User: The target is a ribbon-helix-helix antitoxin from Lentilactobacillus.

Target sequence: MLLQETKDYIKDVLLPDRMNGYNSANDIAVEVLDDIEFFGEGDELSRPTRLARNIAANRKEFTDYVVKAFQDVEADNGSD

Starting nanobody, numbered sequentially along the chain: QVQLVESGGGLVQAGGSLRLSCAVSGRTSSIKAVGWFRQAPGKEREFVATISVLLGSTLYADSVKGRFTISRDTAKNMVFLQMNSLKIEDTALYYCAVALSYTRSRPTSPEDYDYWGQGTQVTVSS

Modelled complex:
Amino acid sequence: MLLQETKDYIKDVLLPDRMNGYNSANDIAVEVLDDIEFFGEGDELSRPTRLARNIAANRKEFTDYVVKAFQDVEADNGSD
Amino acid sequence: QVQLVESGGGLVQAGGSLRLSCAVSGRTSSIKAVGWFRQAPGKEREFVATISVLLGSTLYADSVKGRFTISRDTAKNMVFLQMNSLKIEDTALYYCAVALSYTRSRPTSPEDYDYWGQGTQVTVSS
């Protein structure tokens, strides 16, 4: 299951950076999965390594969470 | 499109430390990784360290692992290379570089990087 640290990263860092009017929610999820694929889990035990491991072990849940969080931001921005 | 300026090089005794800086400017939104490479006279450019922009994952050449640390200050678009326990073999011109796309696993080759700084000299003496 996704760690709270990973959920916080998605909401507080990933989406603010990558929701730019051109990226779909799936595009954003794929960018992160590609980063993991091309870097692997990294060489150090650190927050980025923990995030990469958690996401790699939970790819479907990660993608679903990015989609849901993206939709929540769109609903808030399009709200009254 | 992207400009890179290295600083922090100099002369240092073996066993000493230096911190290199790379200021990244221009169209930075497409950057996937920022890396450090080095080139000694008569040798090809070799990989030192790289950091991913999205997750901050790091990779190091075996020859520097445990001695060098790459880090990033996202607010200032700065990347640093902290070099400890320096050896005479670390003497080289150090370049920072940015990759705009991933072309293969582990972006540890110069061919994976699209824009380069002009380099900063590190000289380690005995």

Model: All structures and binding effects here are computed, not measured.

User: What does S52K/R106W do to the nanobody?

Model: The predicted effect is strongly negative. Originally, Ser52 in CDR2 hydrogen-bonds to target Asp35 and rests against target Phe39, while Arg106 in CDR3 makes a backbone hydrogen bond with target Phe38. The mutant has no reliable binding pose, and either mutation could be responsible.

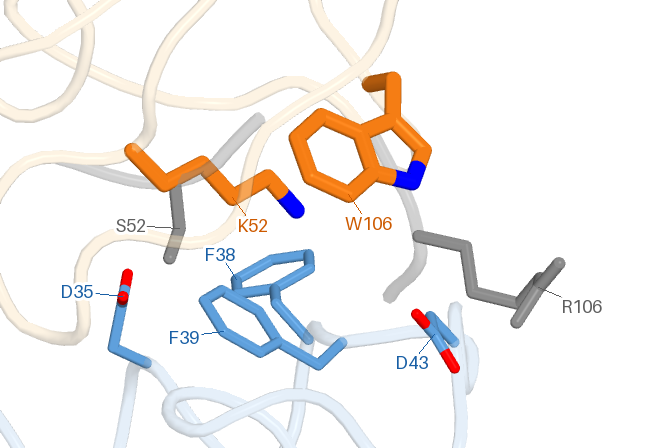
S52K/R106W near target Asp35, Phe38, Phe39 and Asp43, with old side chains gray, new ones orange and target residues blue. Throughout, dashed lines are the polar contacts of just the one model drawn; the text follows the consensus of the predictions, so the two can differ.

User: And L55F/G56N, in CDR2?

Model: This pair has a negative predicted effect. Leu55 lies against the target's Tyr9, Val32, Ile36, Leu51 and Ala52; Phe trades target Leu51 for Ile55. Asn56, like Gly, only grazes target Pro48. Backbone hydrogen bonds from binder Leu54 and Arg106 disappear, so the added bulk may displace the binder.

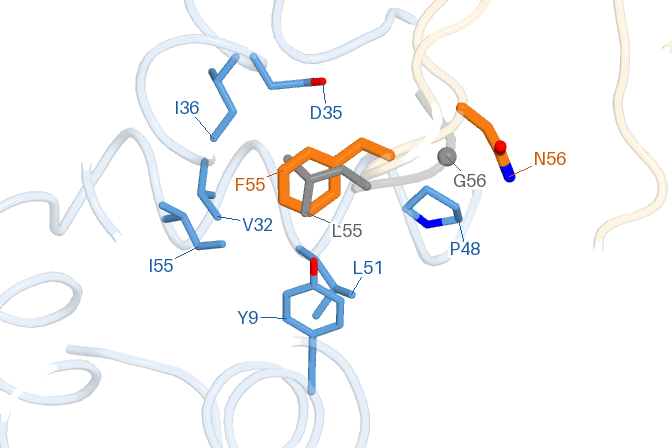
L55F/G56N with target Tyr9, Val32, Ile36, Pro48, Leu51 and Ile55.

User: What about Y102L, in CDR3?

Model: The predicted effect is positive, making this the incumbent. Tyr102 contacts the target's Asp34, Asp35, Phe38 and Phe39 and hydrogen-bonds to Asp35. Leu keeps only the phenylalanines, while the backbone of binder Leu54 gains a hydrogen bond to target Asp35. A compact hydrophobe probably suits the aromatic rings and leaves that carboxylate available to CDR2.

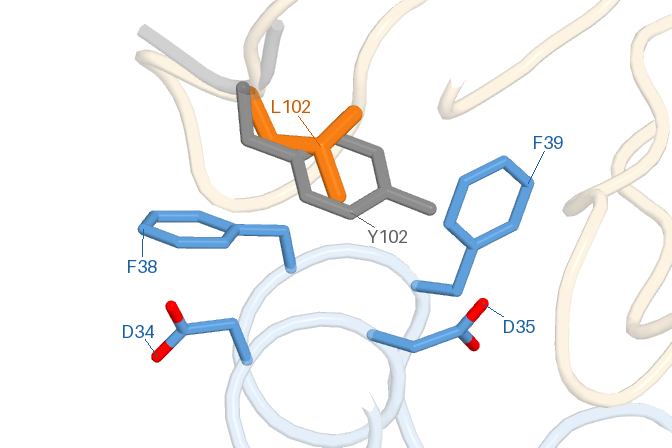
Y102L beside target Asp34, Asp35, Phe38 and Phe39.

User: How does L102F/P107G compare with that?

Model: Its predicted effect is negative. Phe102 reaches target Asp34 and Asp35, as Tyr did, and binder Leu54 again lacks its bond to Asp35, suggesting that a ring interferes here. But Gly107 also gives up proline's packing against target Phe39, so the causes cannot be separated.

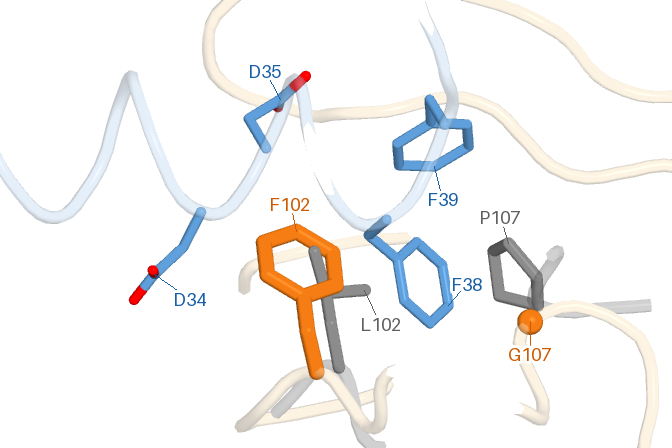
L102F/P107G with target Asp34, Asp35, Phe38 and Phe39.

User: What happens with R106L alone?

Model: The effect is predicted to be strongly negative, with no dependable pose. In the incumbent, Arg106 only brushes target Phe38, so its contacts do not explain this. Its positive charge might suit the acidic target, or it might support the shape of CDR3.

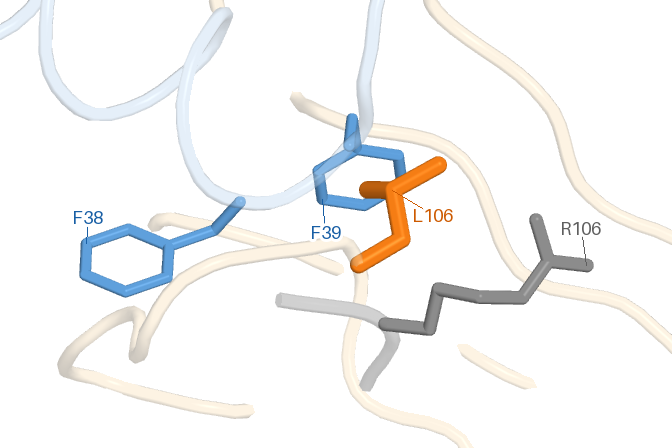
R106L laid onto the earlier design's pose, beside target Phe38 and Phe39.

User: And S57G, in CDR2?

Model: A negative effect is predicted. Ser57 sits against target Phe39, whereas Gly hardly reaches Phe39 or Pro48. Binder Leu54 also loses its bond to target Asp35. Removing the side chain probably costs packing and loosens the loop.

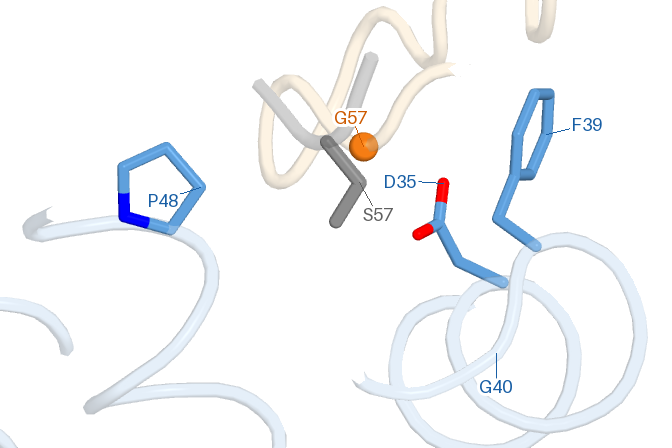
S57G near target Asp35, Phe39, Gly40 and Pro48.

User: How does L102K/S105V fare?

Model: For these CDR3 mutations, the predicted effect is negative. Lys102 abandons target Phe38 and Phe39 and merely grazes Asp34, while Val105, like Ser, makes little contact. Binder Ile31 and Ser101 gain hydrogen bonds, but binder Lys32 loses its salt bridge to target Glu31. The lost hydrophobic packing is a plausible cause, though neither mutation is isolated.

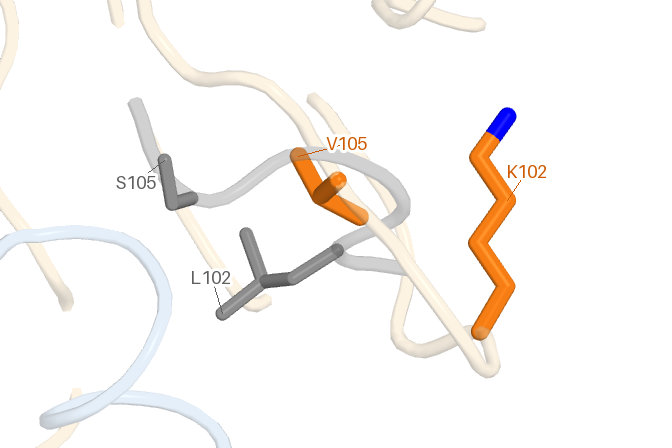
L102K/S105V, with the old binder laid onto the new pose and no target residue close enough to draw.

User: What about S52Y?

Model: The predicted effect is strongly negative, and no credible pose emerges. Ser52 places a small hydroxyl against target Asp35, right beside Phe39. Tyr also has a hydroxyl, but its ring is probably too large for that space.

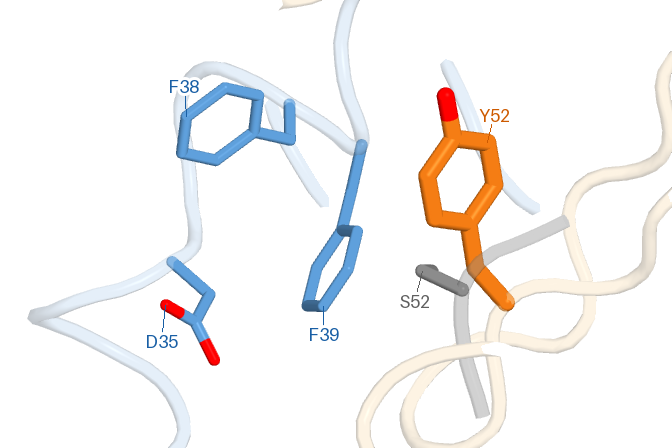
S52Y beside target Asp35, Phe38 and Phe39.

User: And S57F?

Model: Here the predicted effect is strongly negative. Phe57 extends beyond serine's contact with target Phe39 to Gly40, Pro48 and Ala52. However, binder Thr50 loses target Phe39, and binder Leu54 and Leu55 lose contacts with target Asp35. The rigid ring seems to gain its packing by pushing neighbours out of place.

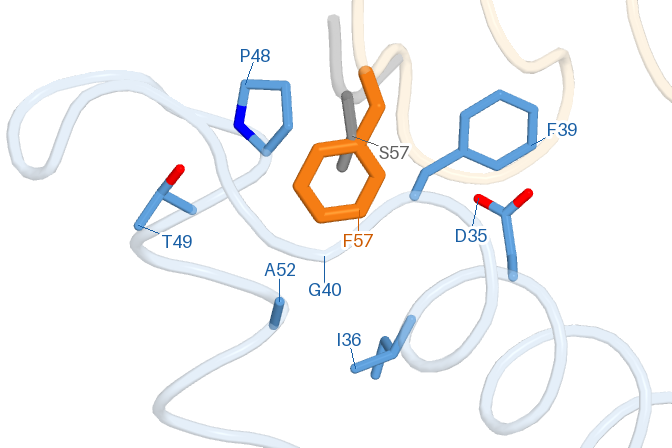
S57F among target Asp35, Ile36, Phe39, Gly40, Pro48, Thr49 and Ala52.

User: What does S57L/P110E do?

Model: It has a positive predicted effect and joins Y102L in the incumbent. Leu57 keeps target Phe39 and adds Asp35, Ile36, Pro48 and Ala52. Binder Ser52 now packs against target Asp35, and the backbone of binder Leu55 hydrogen-bonds to it. Leucine appears to fill a largely hydrophobic hollow without crowding it. Position 110 in CDR3 has no lasting target contact before or after, so S57L is the likelier contributor, though it is not tested alone.

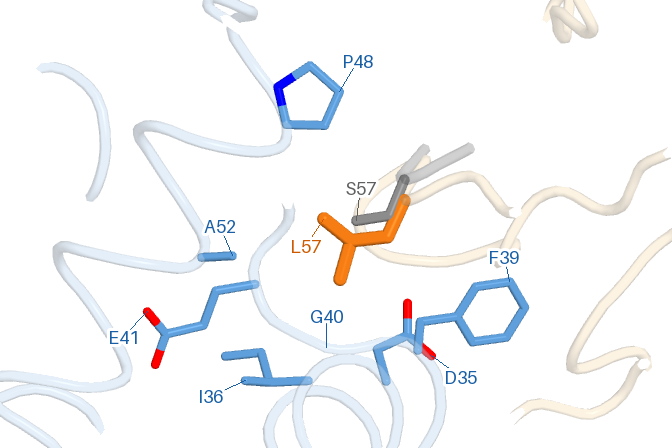
S57L among target Asp35, Ile36, Phe39, Gly40, Glu41, Pro48 and Ala52.

User: What if L57S/L102Y restores those original residues?

Model: The predicted effect is strongly negative. Ser57 retains only target Phe39. Tyr102 regains its hydrogen bond to target Asp35, but the backbones of binder Leu54 and Leu55 lose theirs. Glu110 is still present, so it cannot sustain the gains without the leucines.

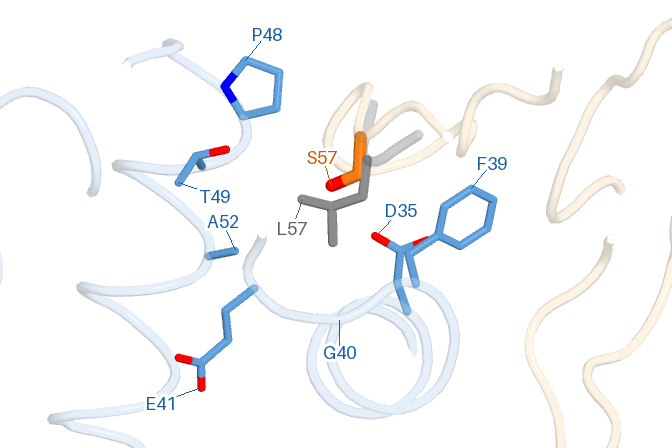
L57S near target Asp35, Phe39, Gly40, Glu41, Pro48 and Ala52.

User: And I51V/G56L, in CDR2?

Model: The predicted effect is neutral, and the incumbent stays. Before and after, binder position 51 only skims target Phe39, and position 56 skims target Asp35 and Pro48. Binder Leu55 loses contact with target Leu51 at no evident cost. Both mutated positions seem peripheral.

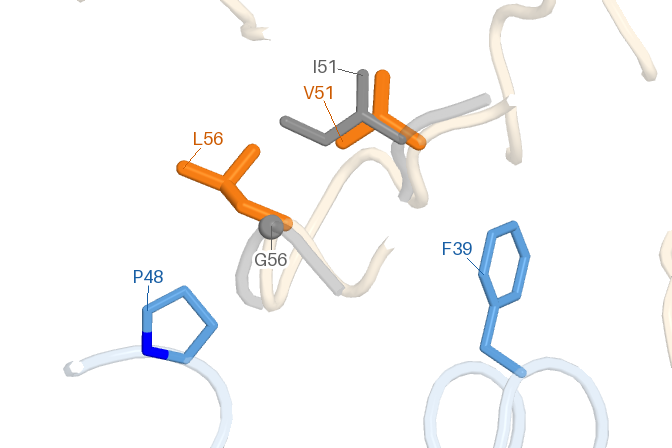
I51V/G56L near target Phe39 and Pro48.

User: How does S52L do?

Model: A strongly negative effect is predicted. Leu52 still touches target Asp35 and Phe39 but cannot make serine's hydrogen bond. The backbone bonds from binder Leu54 and Leu55 to Asp35 vanish too, and a new salt bridge to it from binder Lys32 does not compensate. With the Lys and Tyr designs, this suggests position 52 needs to be small and polar.

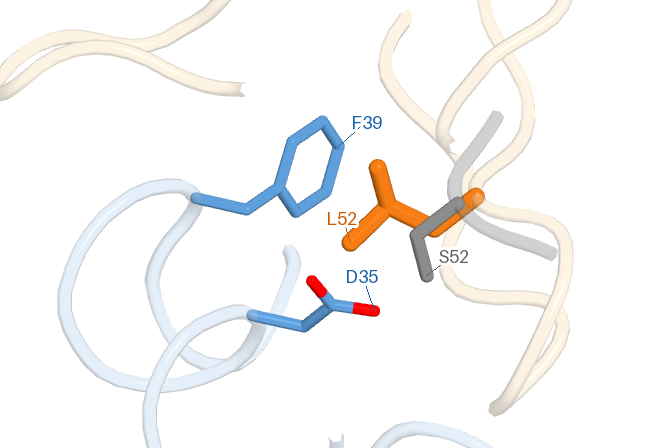
S52L against target Asp35 and Phe39.

User: What about A33V/T58Q?

Model: Together they have a strongly negative predicted effect. Val33 in CDR1 contacts target Phe39 as Ala does, while Gln58 in CDR2 loses threonine's light touch on target Phe39 and Glu44. Binder Leu54 and Leu55 again lose their bonds to target Asp35. Valine may crowd Phe39 and shift CDR2, but Gln58 could also be responsible.

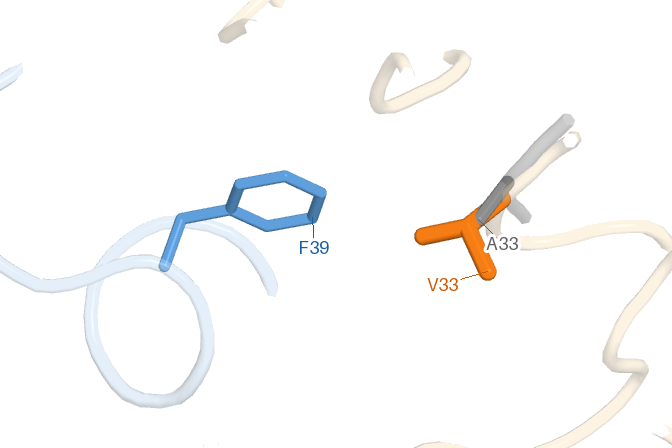
A33V beside target Phe39.

User: And L57H?

Model: The predicted effect is strongly negative. His57 hydrogen-bonds to the backbone of target Gly40 and Pro48 and touches Glu41, but gives up leucine's packing on Asp35, Ile36 and Ala52. Binder Leu55 also loses its bond to target Asp35. This single mutation shows that position 57 matters in the predictions, and suggests that aliphatic packing is worth more there than new polar bonds.

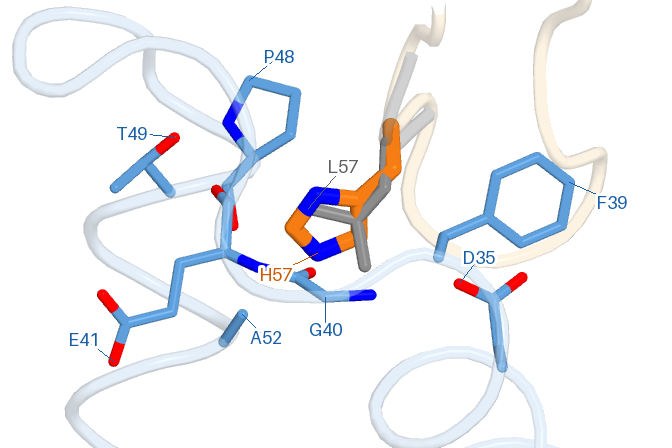
L57H near target Asp35, Phe39, Gly40, Glu41, Pro48 and Ala52.

User: How does G56I/L102S compare?

Model: Negative is the predicted effect for this pair. Ile56 gains packing on target Pro48, but Ser102 leaves target Phe38 and Phe39 altogether. Binder Arg104 forms a salt bridge with target Asp34, while binder Lys32 loses its bridge to target Glu31. Since the earlier design with Leu56 is tolerated, losing Leu102 is the more likely cause.

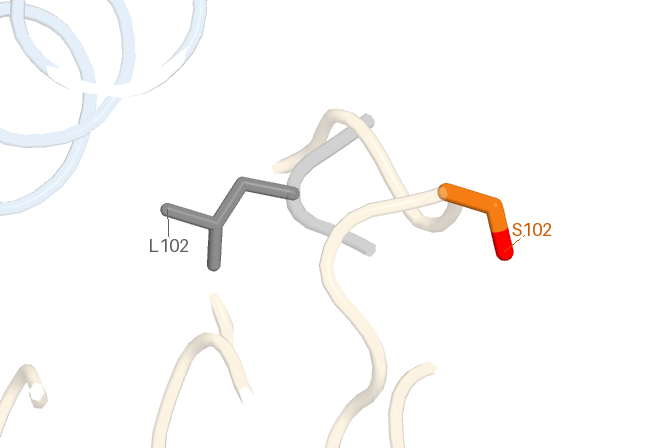
L102S, with the old binder laid onto the new pose and no target residue close enough to draw.

User: What does S105L do?

Model: Its predicted effect is positive, and it enters the incumbent. Ser105 in CDR3 scarcely reaches target Glu37 and Phe38, whereas Leu packs against both. The longer side chain probably covers more of the aromatic ring and the nonpolar stem of the glutamate, extending the patch beside binder Leu102.

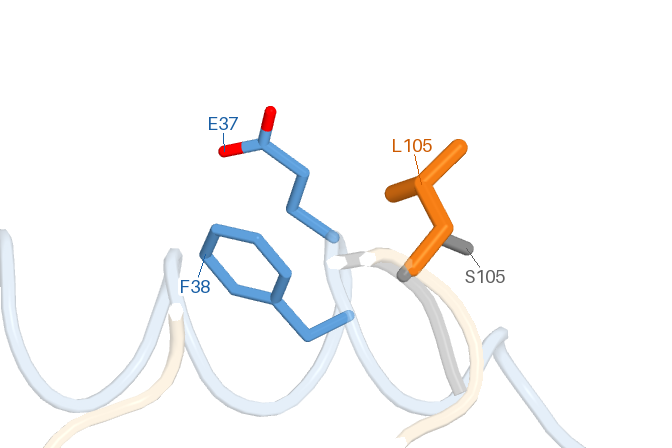
S105L beside target Glu37 and Phe38.

User: And L55G?

Model: The effect is predicted to be strongly negative, leaving no trustworthy pose. Leu55 nestles among the target's Tyr9, Val32, Asp35, Ile36, Leu51 and Ala52, with its backbone bonded to Asp35. Glycine could in principle keep that bond, but it would empty the hydrophobic site and make the loop more flexible. Leu55 looks like an anchor.

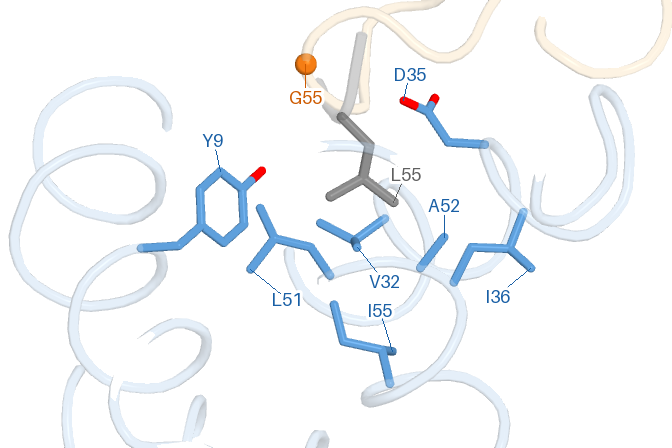
L55G laid onto the earlier design's pose, among target Tyr9, Val32, Asp35, Ile36, Leu51, Ala52 and Ile55.

User: Which design is best overall?

Model: The one carrying S57L/Y102L/S105L/P110E. Its predicted binding is far better than the starting design's, and its interface is modelled with confidence.

Its sequence: QVQLVESGGGLVQAGGSLRLSCAVSGRTSSIKAVGWFRQAPGKEREFVATISVLLGLTLYADSVKGRFTISRDTAKNMVFLQMNSLKIEDTALYYCAVALSLTRLRPTSEEDYDYWGQGTQVTVSS

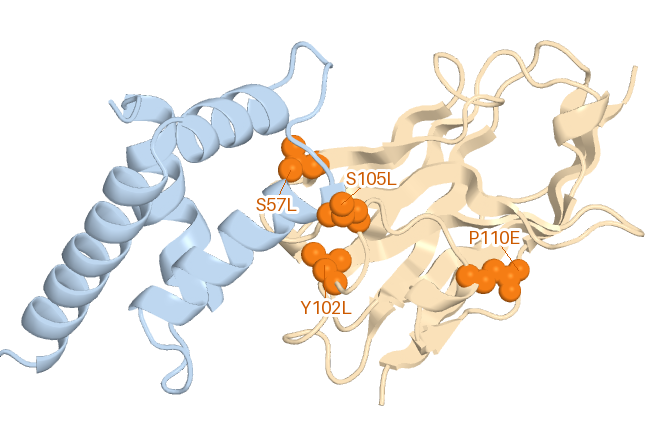
The whole final complex, with the target pale blue, the binder pale orange and side chains that differ from the start as orange spheres.

User: What does this target want from a binder?

Model: The predictions favor leucine-sized hydrophobes arranged around a hydrogen-bonded Asp35 on the target. In CDR2, Leu55 and Leu57 cover the helical patch around target Ile36 and Ala52. In CDR3, Leu102 covers target Phe38 and Phe39, and Leu105 covers target Glu37 and Phe38. Binder Ala33, Thr50, Leu59 and Pro107 complete the packing around target Phe39.

Binder position 52 is best kept as a small, polar serine, bonding to target Asp35 alongside the backbones of binder Leu54 and Leu55. Many designs with negative predicted effects lose one or both of those backbone bonds. Binder Arg106 is also worth keeping, although the reason is unclear, while positions 51 and 56 appear more tolerant.

The predictions disfavor bulk at binder position 52, glycine at 55 or 57, and rings at 57 or 102. Designs with Phe55, Lys102 or Ser102 also fare worse, though each carries a second mutation. An added hydrogen bond or salt bridge is not expected to help if it comes at the cost of the hydrophobic packing or the bonds around target Asp35.